# Mutations in a nanobody against a Fis family regulator

The target is a Fis family transcriptional regulator from Aquisalimonas.

Target sequence: MNESERKNLEHELNATLGRACEAARGEIPGFQWVTHVMEYGEVTTNIHVVWVFDSNRHLAEALRAGHEAYLNHLTEEALEAAGVTVSDIRQHVDFDSEEECARAHGGDWKLRLTSEPEHVH

Starting nanobody, numbered sequentially along the chain: QLQLVESGGGLVQAGGSLRLSCTASGSSIRMGWFRQGPGKEREFVASINWVLGITYYVDSVKGRFTISRDNAKNTLYLQMNSLKSEDTAVYYCAAGRFLIGGNAGHWGKGTRVTVSS

Predicted complex (target, then binder):
């Protein structure tokens, strides 16, 4: 995928995931926003979607309530609407919280979404 | 470089159990297990968000395998129960921000699990 195609896909994903965010808004206590990260390489293996909650407690409650399946479904539909089909949506969806980002990364989502905490003995 | 060292593999009868361990030289947001059976592609097995404790499992192992961690020992575990012949594989520990989709930044050397019928 060339850089122009990548930028077009980013634009489409912003739109389709924005609609998925709107569909979920107000449905799940603590849900705040959704974002995606597209690593270089094959998009069908390198696309990641992260659903962000305000707190660790609300995130845990949402998963316990079974909302993961609903959010996976919304994600799969959003990806398909942007022309992206993945073999197992669960392998492309993750969950996180503002609370944990604040604790571990000072609230810096760019750092957290690209972070590879590297430690060498 | 983050180093990952697996252990606990071996030969086990179908229906048996094994526990795999992976000791890490540092930390990662997500760690997990992949496996590669004879003549097959490497496949995702399970992962855990280290701090948040959120786990994911491939359907074929759900209810039989349990991923967990010991933060004090910086060690990841995979408890494998009710083992089947199709679970025979080399099991790899993996670490990174996003494991699923093959983008793990770090891999162990693997530990062999053989399930005999």
């Amino acid at each position: 995928m060339n850089e122009s195609e990548r930028k077009n896909l980013e634009h489409e994903l912003n739109a389709t995931l924005g609609r998925a965010c709107e569909a979920a808004r107000g449905e799940i206590p603590g849900f705040q926003w959704v974002t995606h990260v597209m690593e270089y390489g094959e998009v069908t293996t390198n696309i990641h979607v992260v659903w962000v909650f305000d707190s660790n407690r609300h995130l845990a409650e949402a998963l316990r309530a079974g909302h993961e399946a609903y959010l996976n479904h919304l994600t799969e539909e959003a990806l398909e609407a942007a022309g992206v089909t993945v073999s197992d949506i669960r392998q492309h969806v993750d969950f996180d919280s503002e609370e944990e980002c604040a604790r571990a990364h000072g609230g810096d989502w760019k750092l957290r979404l690209t972070s590879e905490p590297e430690h060498v003995h | 470089q983050l180093q990952l060292v697996e252990s606990g593999g071996g030969l086990v009868q179908a229906g048996g159990s094994l526990r795999l361990s992976c000791t890490a030289s540092g930390s990662s947001i997500r760690m997990g297990w992949f496996r590669q059976g004879p003549g097959k592609e490497r496949e995702f097995v399970a992962s855990i968000n280290w701090v948040l404790g959120i786990t994911y499992y491939v359907d074929s192992v759900k209810g039989r395998f349990t991923i967990s961690r010991d933060n004090a020992k910086n060690t990841l575990y995979l408890q494998m129960n009710s083992l089947k012949s199709e679970d025979t594989a080399v099991y790899y520990c993996a670490a990174g921000r996003f494991l699923i989709g093959g983008n793990a930044g770090h891999w162990g050397k693997g530990t062999r699990v053989t399930v005999s019928s």

However plausible, the structures and binding effects described here are computed, not measured.

1. What does S27M do to the starting nanobody, the first working design? The variant ranks far lower and is dropped. Binder S27 only grazes target P117, yet with methionine there is no reliable model of the complex. The longer side chain may not fit here, though no contacts can confirm that.

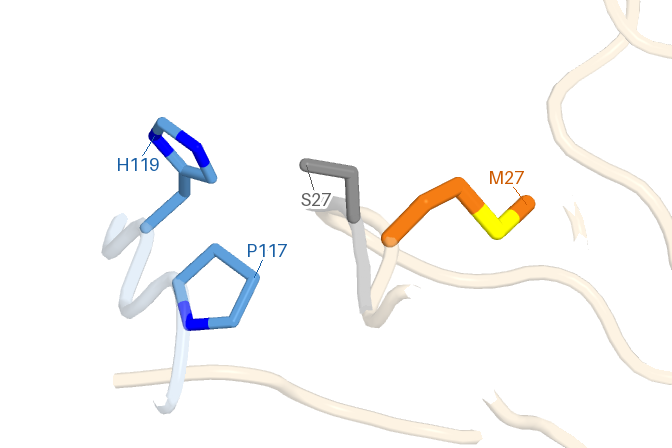
S27M laid onto the earlier design's pose, with the old side chain gray, the new one orange and target P117 and H119 blue. Only one of the repeated predictions is pictured each time, with dashes for its possible hydrogen bonds; the text counts only contacts that most of the models share.

2. How does I29G+R97F fare? It scores far below the working design, with no dependable pose. Binder I29 makes only faint contacts, but R97 forms salt bridges with target D94 and D96 and a hydrogen bond to the target backbone at R112. Losing that positive charge is a likely cause, although glycine could also loosen its loop, and the trial cannot separate the two.

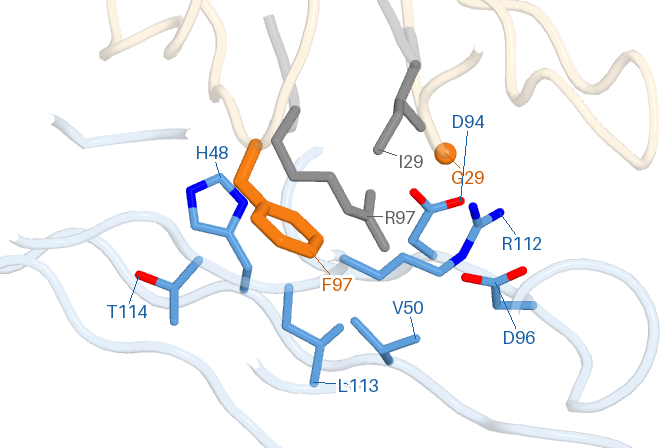
I29G+R97F near target D94, D96 and R112.

3. What follows from G101F? It is predicted to be strongly deleterious. Binder G101 brushes target T45 and N46, and with phenylalanine the nanobody can no longer be placed with confidence. A rigid aromatic ring may be hard to accommodate here.

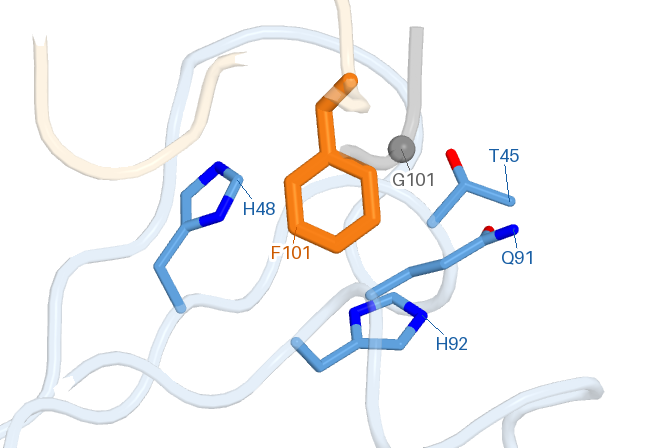
G101F near target T45, H48, Q91 and H92.

4. Where does G105S rank? It ranks higher and becomes the working design. The glycine has no lasting contact, while the serine lightly touches E116 and P117 in a target loop. Such faint contacts do little to explain the gain.

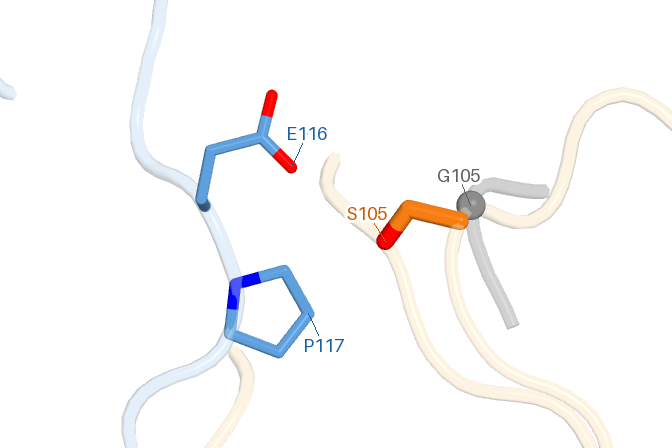
G105S beside target E116 and P117.

5. What is the effect of I54Y? It is predicted to be about neutral, so I54 stays. The isoleucine rests on a hydrophobic patch of target L59, L63 and F95. Tyrosine gives up L59 but hydrogen bonds to target D94 and the F95 backbone, while binder F98 gains contact with D94. The new bonds may simply offset the lost packing.

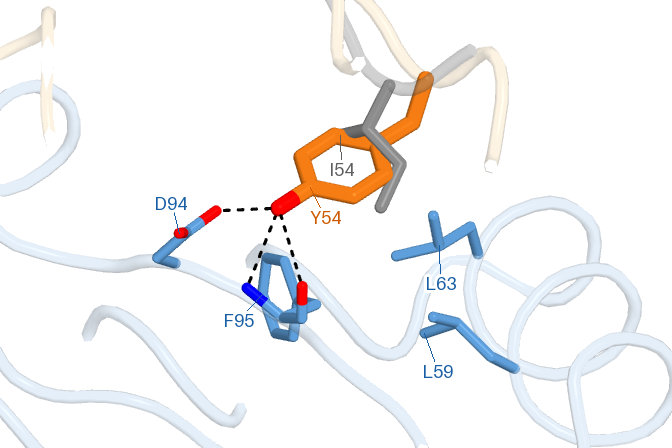
I54Y with target L59, L63, D94 and F95.

6. How does I100Y compare? It is far inferior by the score. Binder I100 lies against target Q91, and tyrosine extends that contact to T45 and H92. However, binder R97 loses its hydrogen bond to the target backbone at R112, suggesting that making room for the ring disturbs the rest of the binder loop.

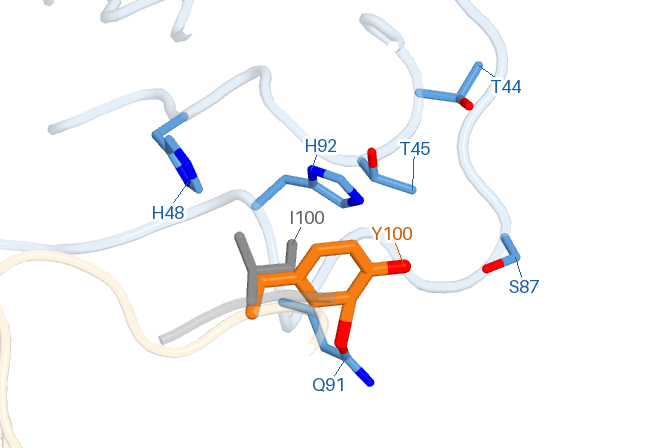
I100Y with target T45, Q91 and H92.

7. What happens with N49K+V51D? The pair is predicted to bind more tightly, and both mutations are carried forward. Binder N49 hardly reaches target F95, whereas lysine forms salt bridges with D94 and D96 on the same target strand. At binder position 51, aspartate trades packing against target E100 for a salt bridge with R103 in that helix. These pairings appear to outweigh the like charges nearby, target R112 for the lysine and E100 for the aspartate. Neither mutation can be credited alone.

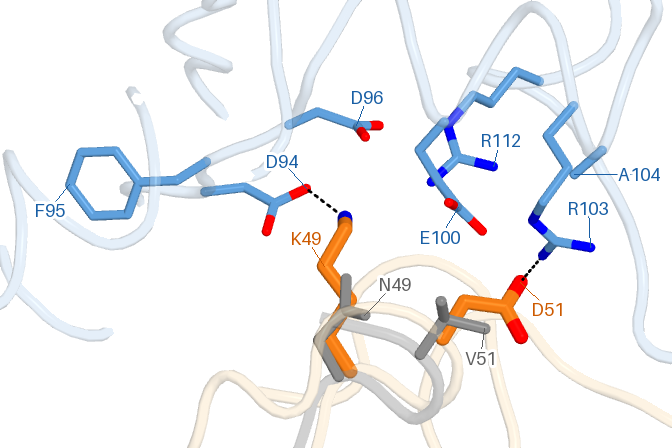
N49K+V51D with target D94, D96, E100, R103 and R112.

8. Does Y56N change the ranking? It ranks far lower. In the working design, Y56 hydrogen bonds to target D88 and leans on R90 and Q91. Asparagine, probably too short to reach, keeps none of these contacts, and binder L52 also loses touch with target N56.

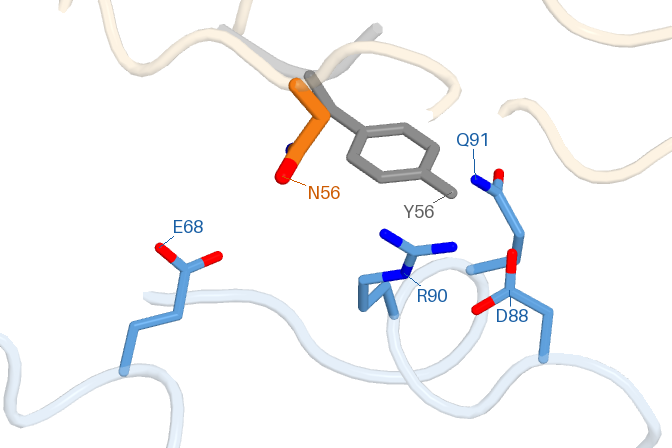
Y56N near target D88, R90 and Q91.

9. What does G101R do? It scores about level with the working design and is not kept. The glycine skims target T45 and Q91, and arginine settles against Q91 without adding a salt bridge. Size alone therefore cannot explain G101F; a flexible chain may find room where a ring cannot.

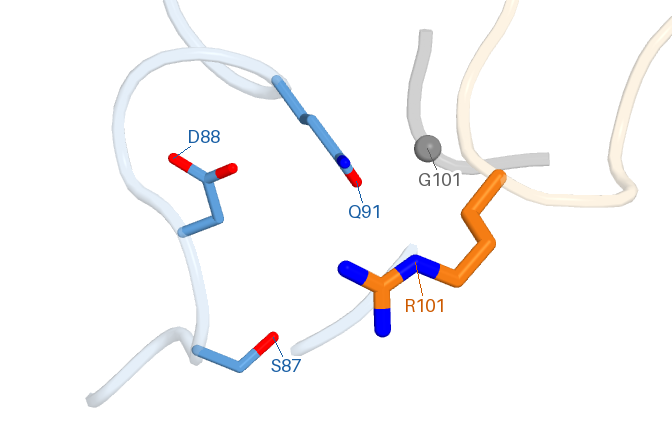
G101R near target S87, D88 and Q91.

10. How does L52Y+F98Y score? It falls far below the working design and yields no trustworthy complex. Binder L52 normally contacts target N56 and E100, while F98 covers the target strand residues V37, H48, V50 and D94. Added bulk at 52 or a buried hydroxyl at 98 could be responsible.

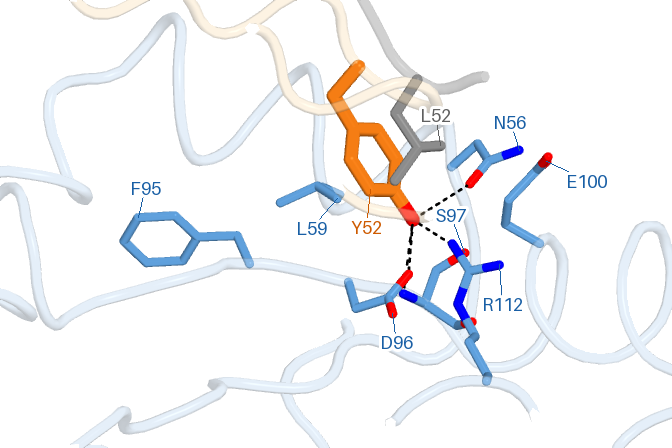
L52Y, one of the two mutations, near target N56, F95 and E100.

11. What comes of A95L+S105L? The variant is predicted to bind more weakly. Binder A95 sits against target P117, but neither leucine keeps contact with that proline, and L105 only grazes E116. Binder S28 also loses P117, and L52 and Y56 each lose a contact, although K49 gains packing with target D94. The larger side chains may displace the target loop.

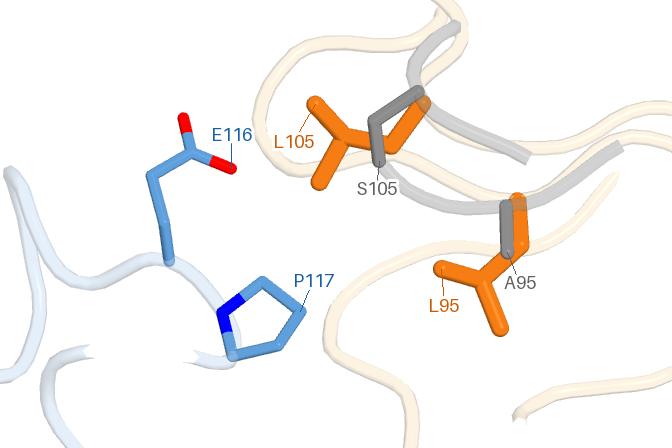
A95L+S105L beside target E116 and P117.

12. What does L52Y do alone? It is predicted to be strongly deleterious, again leaving the pose uncertain. The space by target N56 and E100 seems to suit leucine but not a larger ring with a polar tip. This mutation suffices to account for trial 10, so the effect of F98Y remains unknown.

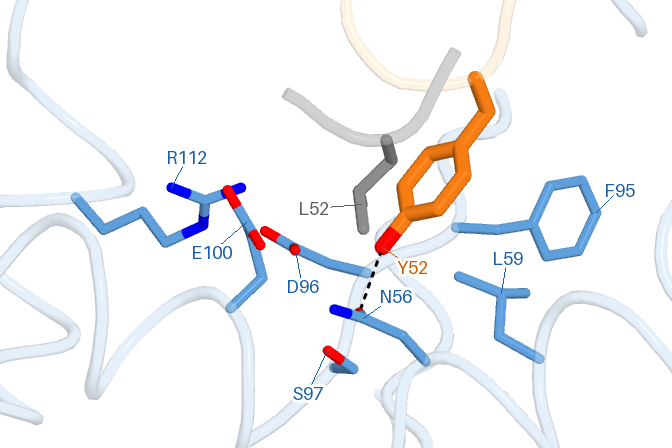
L52Y near target N56, F95 and E100.

13. How does the conservative pair I29L+R30K fare? It is inferior by the score. Leucine preserves contact with target R112, but lysine fails to keep the salt bridge from binder R30 to target D94. Binder R97 also leaves D94 and pairs with target E39, amid other shifts. Reduced pairing with D94 is a plausible cause, though R30K is not tested alone.

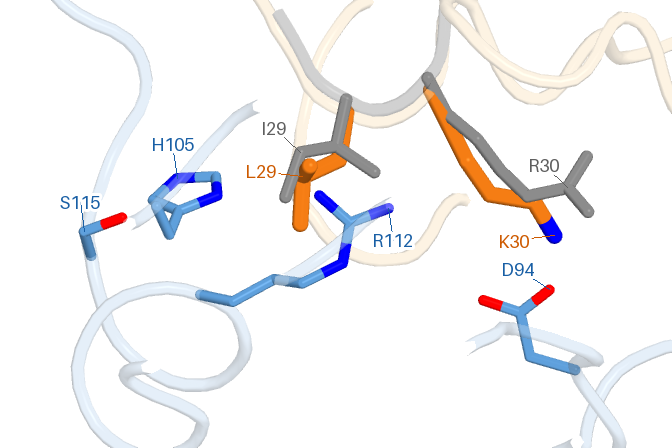
I29L+R30K with target D94 and R112.

14. What results from K49R, which keeps the charge? The variant ranks far lower. Lysine bridges both target D94 and D96, while arginine keeps D94 and hydrogen bonds to the F95 backbone. Binder D51 also loses target R103, and binder L52 loses N56 and E100. The broader guanidinium group may push this binder loop away from its partners.

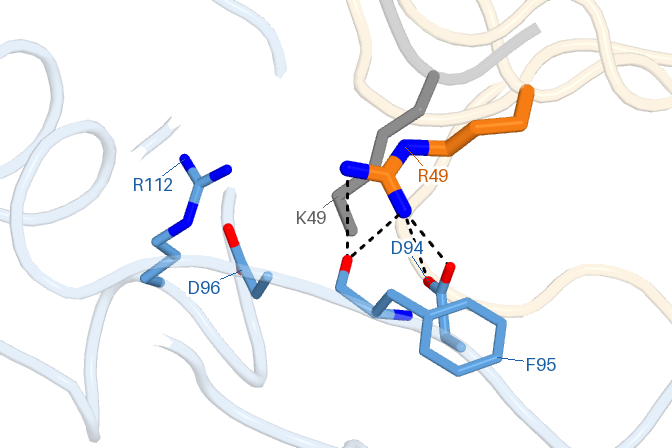
K49R with target D94, F95, D96 and R112.

15. What if S105G restores the original glycine? The reversal is predicted to be roughly neutral, and S105 stays. The light contacts with target E116 and P117 vanish, as does the packing of binder A95 on P117 and binder L52 on target N56. The benefit of serine in trial 4 thus seems to depend on the rest of the sequence.

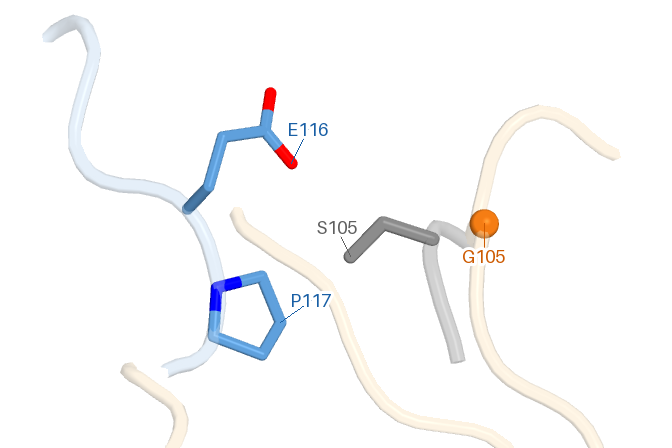
S105G beside target E116 and P117.

16. Where does F98K stand? It scores below the working design. Lysine retains target H48 and hydrogen bonds to the N46 backbone, but gives up V37, V50 and D94. Binder R97 again switches its salt bridge from target D94 to E39. The two valines probably favor a nonpolar ring over a charged chain.

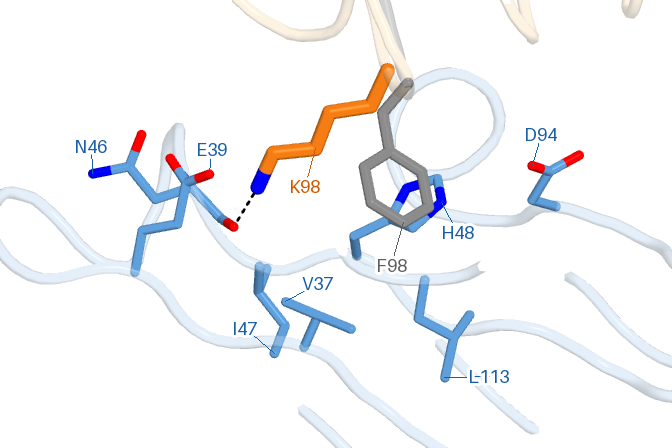
F98K with target V37, E39, N46, H48 and D94.

17. What is the effect of I100S? It is superior by the score and joins the working design. Serine keeps the contact with target Q91 and adds a hydrogen bond to H48. The binder backbone also gains hydrogen bonds, from G101 to target Q91 and from Q1 to target H119. Together with I100Y, this suggests that a small polar side chain lets the loop settle against a polar surface.

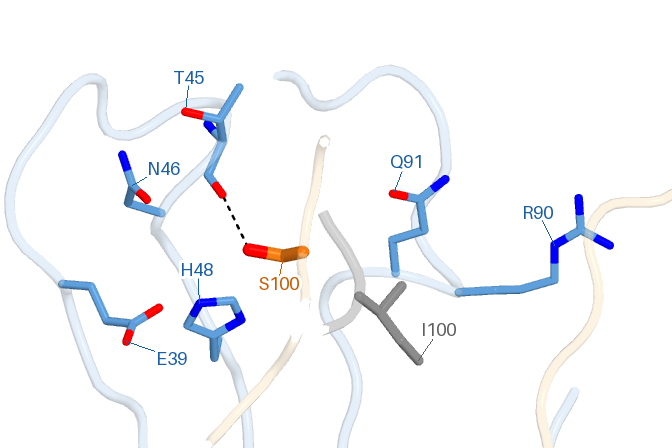
I100S with target H48 and Q91.

The best design overall carries N49K+V51D+I100S+G105S. It ranks far higher than the start, and its interface is predicted with confidence.

Final sequence: QLQLVESGGGLVQAGGSLRLSCTASGSSIRMGWFRQGPGKEREFVASIKWDLGITYYVDSVKGRFTISRDNAKNTLYLQMNSLKSEDTAVYYCAAGRFLSGGNASHWGKGTRVTVSS

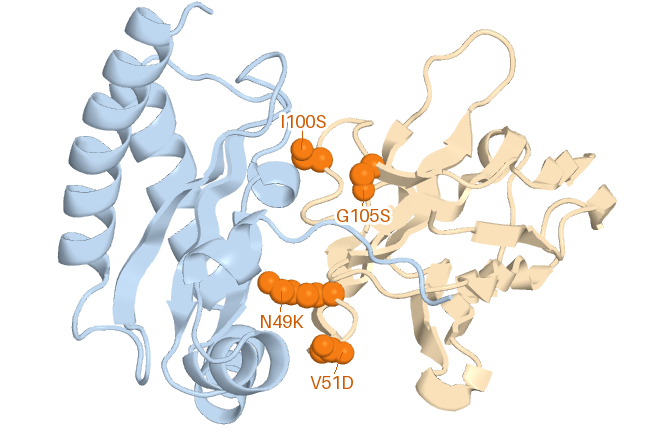
The final complex, with the target pale blue, the binder pale orange and side chains that differ from the start as orange spheres.

The predictions favor a binder that meets target D94 and D96 with positive charges of particular shapes: arginine at 30 and 97, and lysine at 49, accompanied by aspartate at 51 facing target R103. Around these, they favor nonpolar packing from binder F98 on target V37, H48 and V50, binder L52 by target E100, and binder I54 on target L59 and L63, with tyrosine tolerated at 54. Tyrosine is much preferred to asparagine at 56, although the final model shows no steady contact for it. Small side chains suit binder position 100, where serine bonds to target H48, and apparently 27, 95 and 105, along the target's P117 loop.

The predictions disfavor aromatic rings at binder positions 52, 100 and 101, added bulk beside target P117, lysine at 98, and even charge-preserving swaps that disturb the salt bridges to target D94 and D96.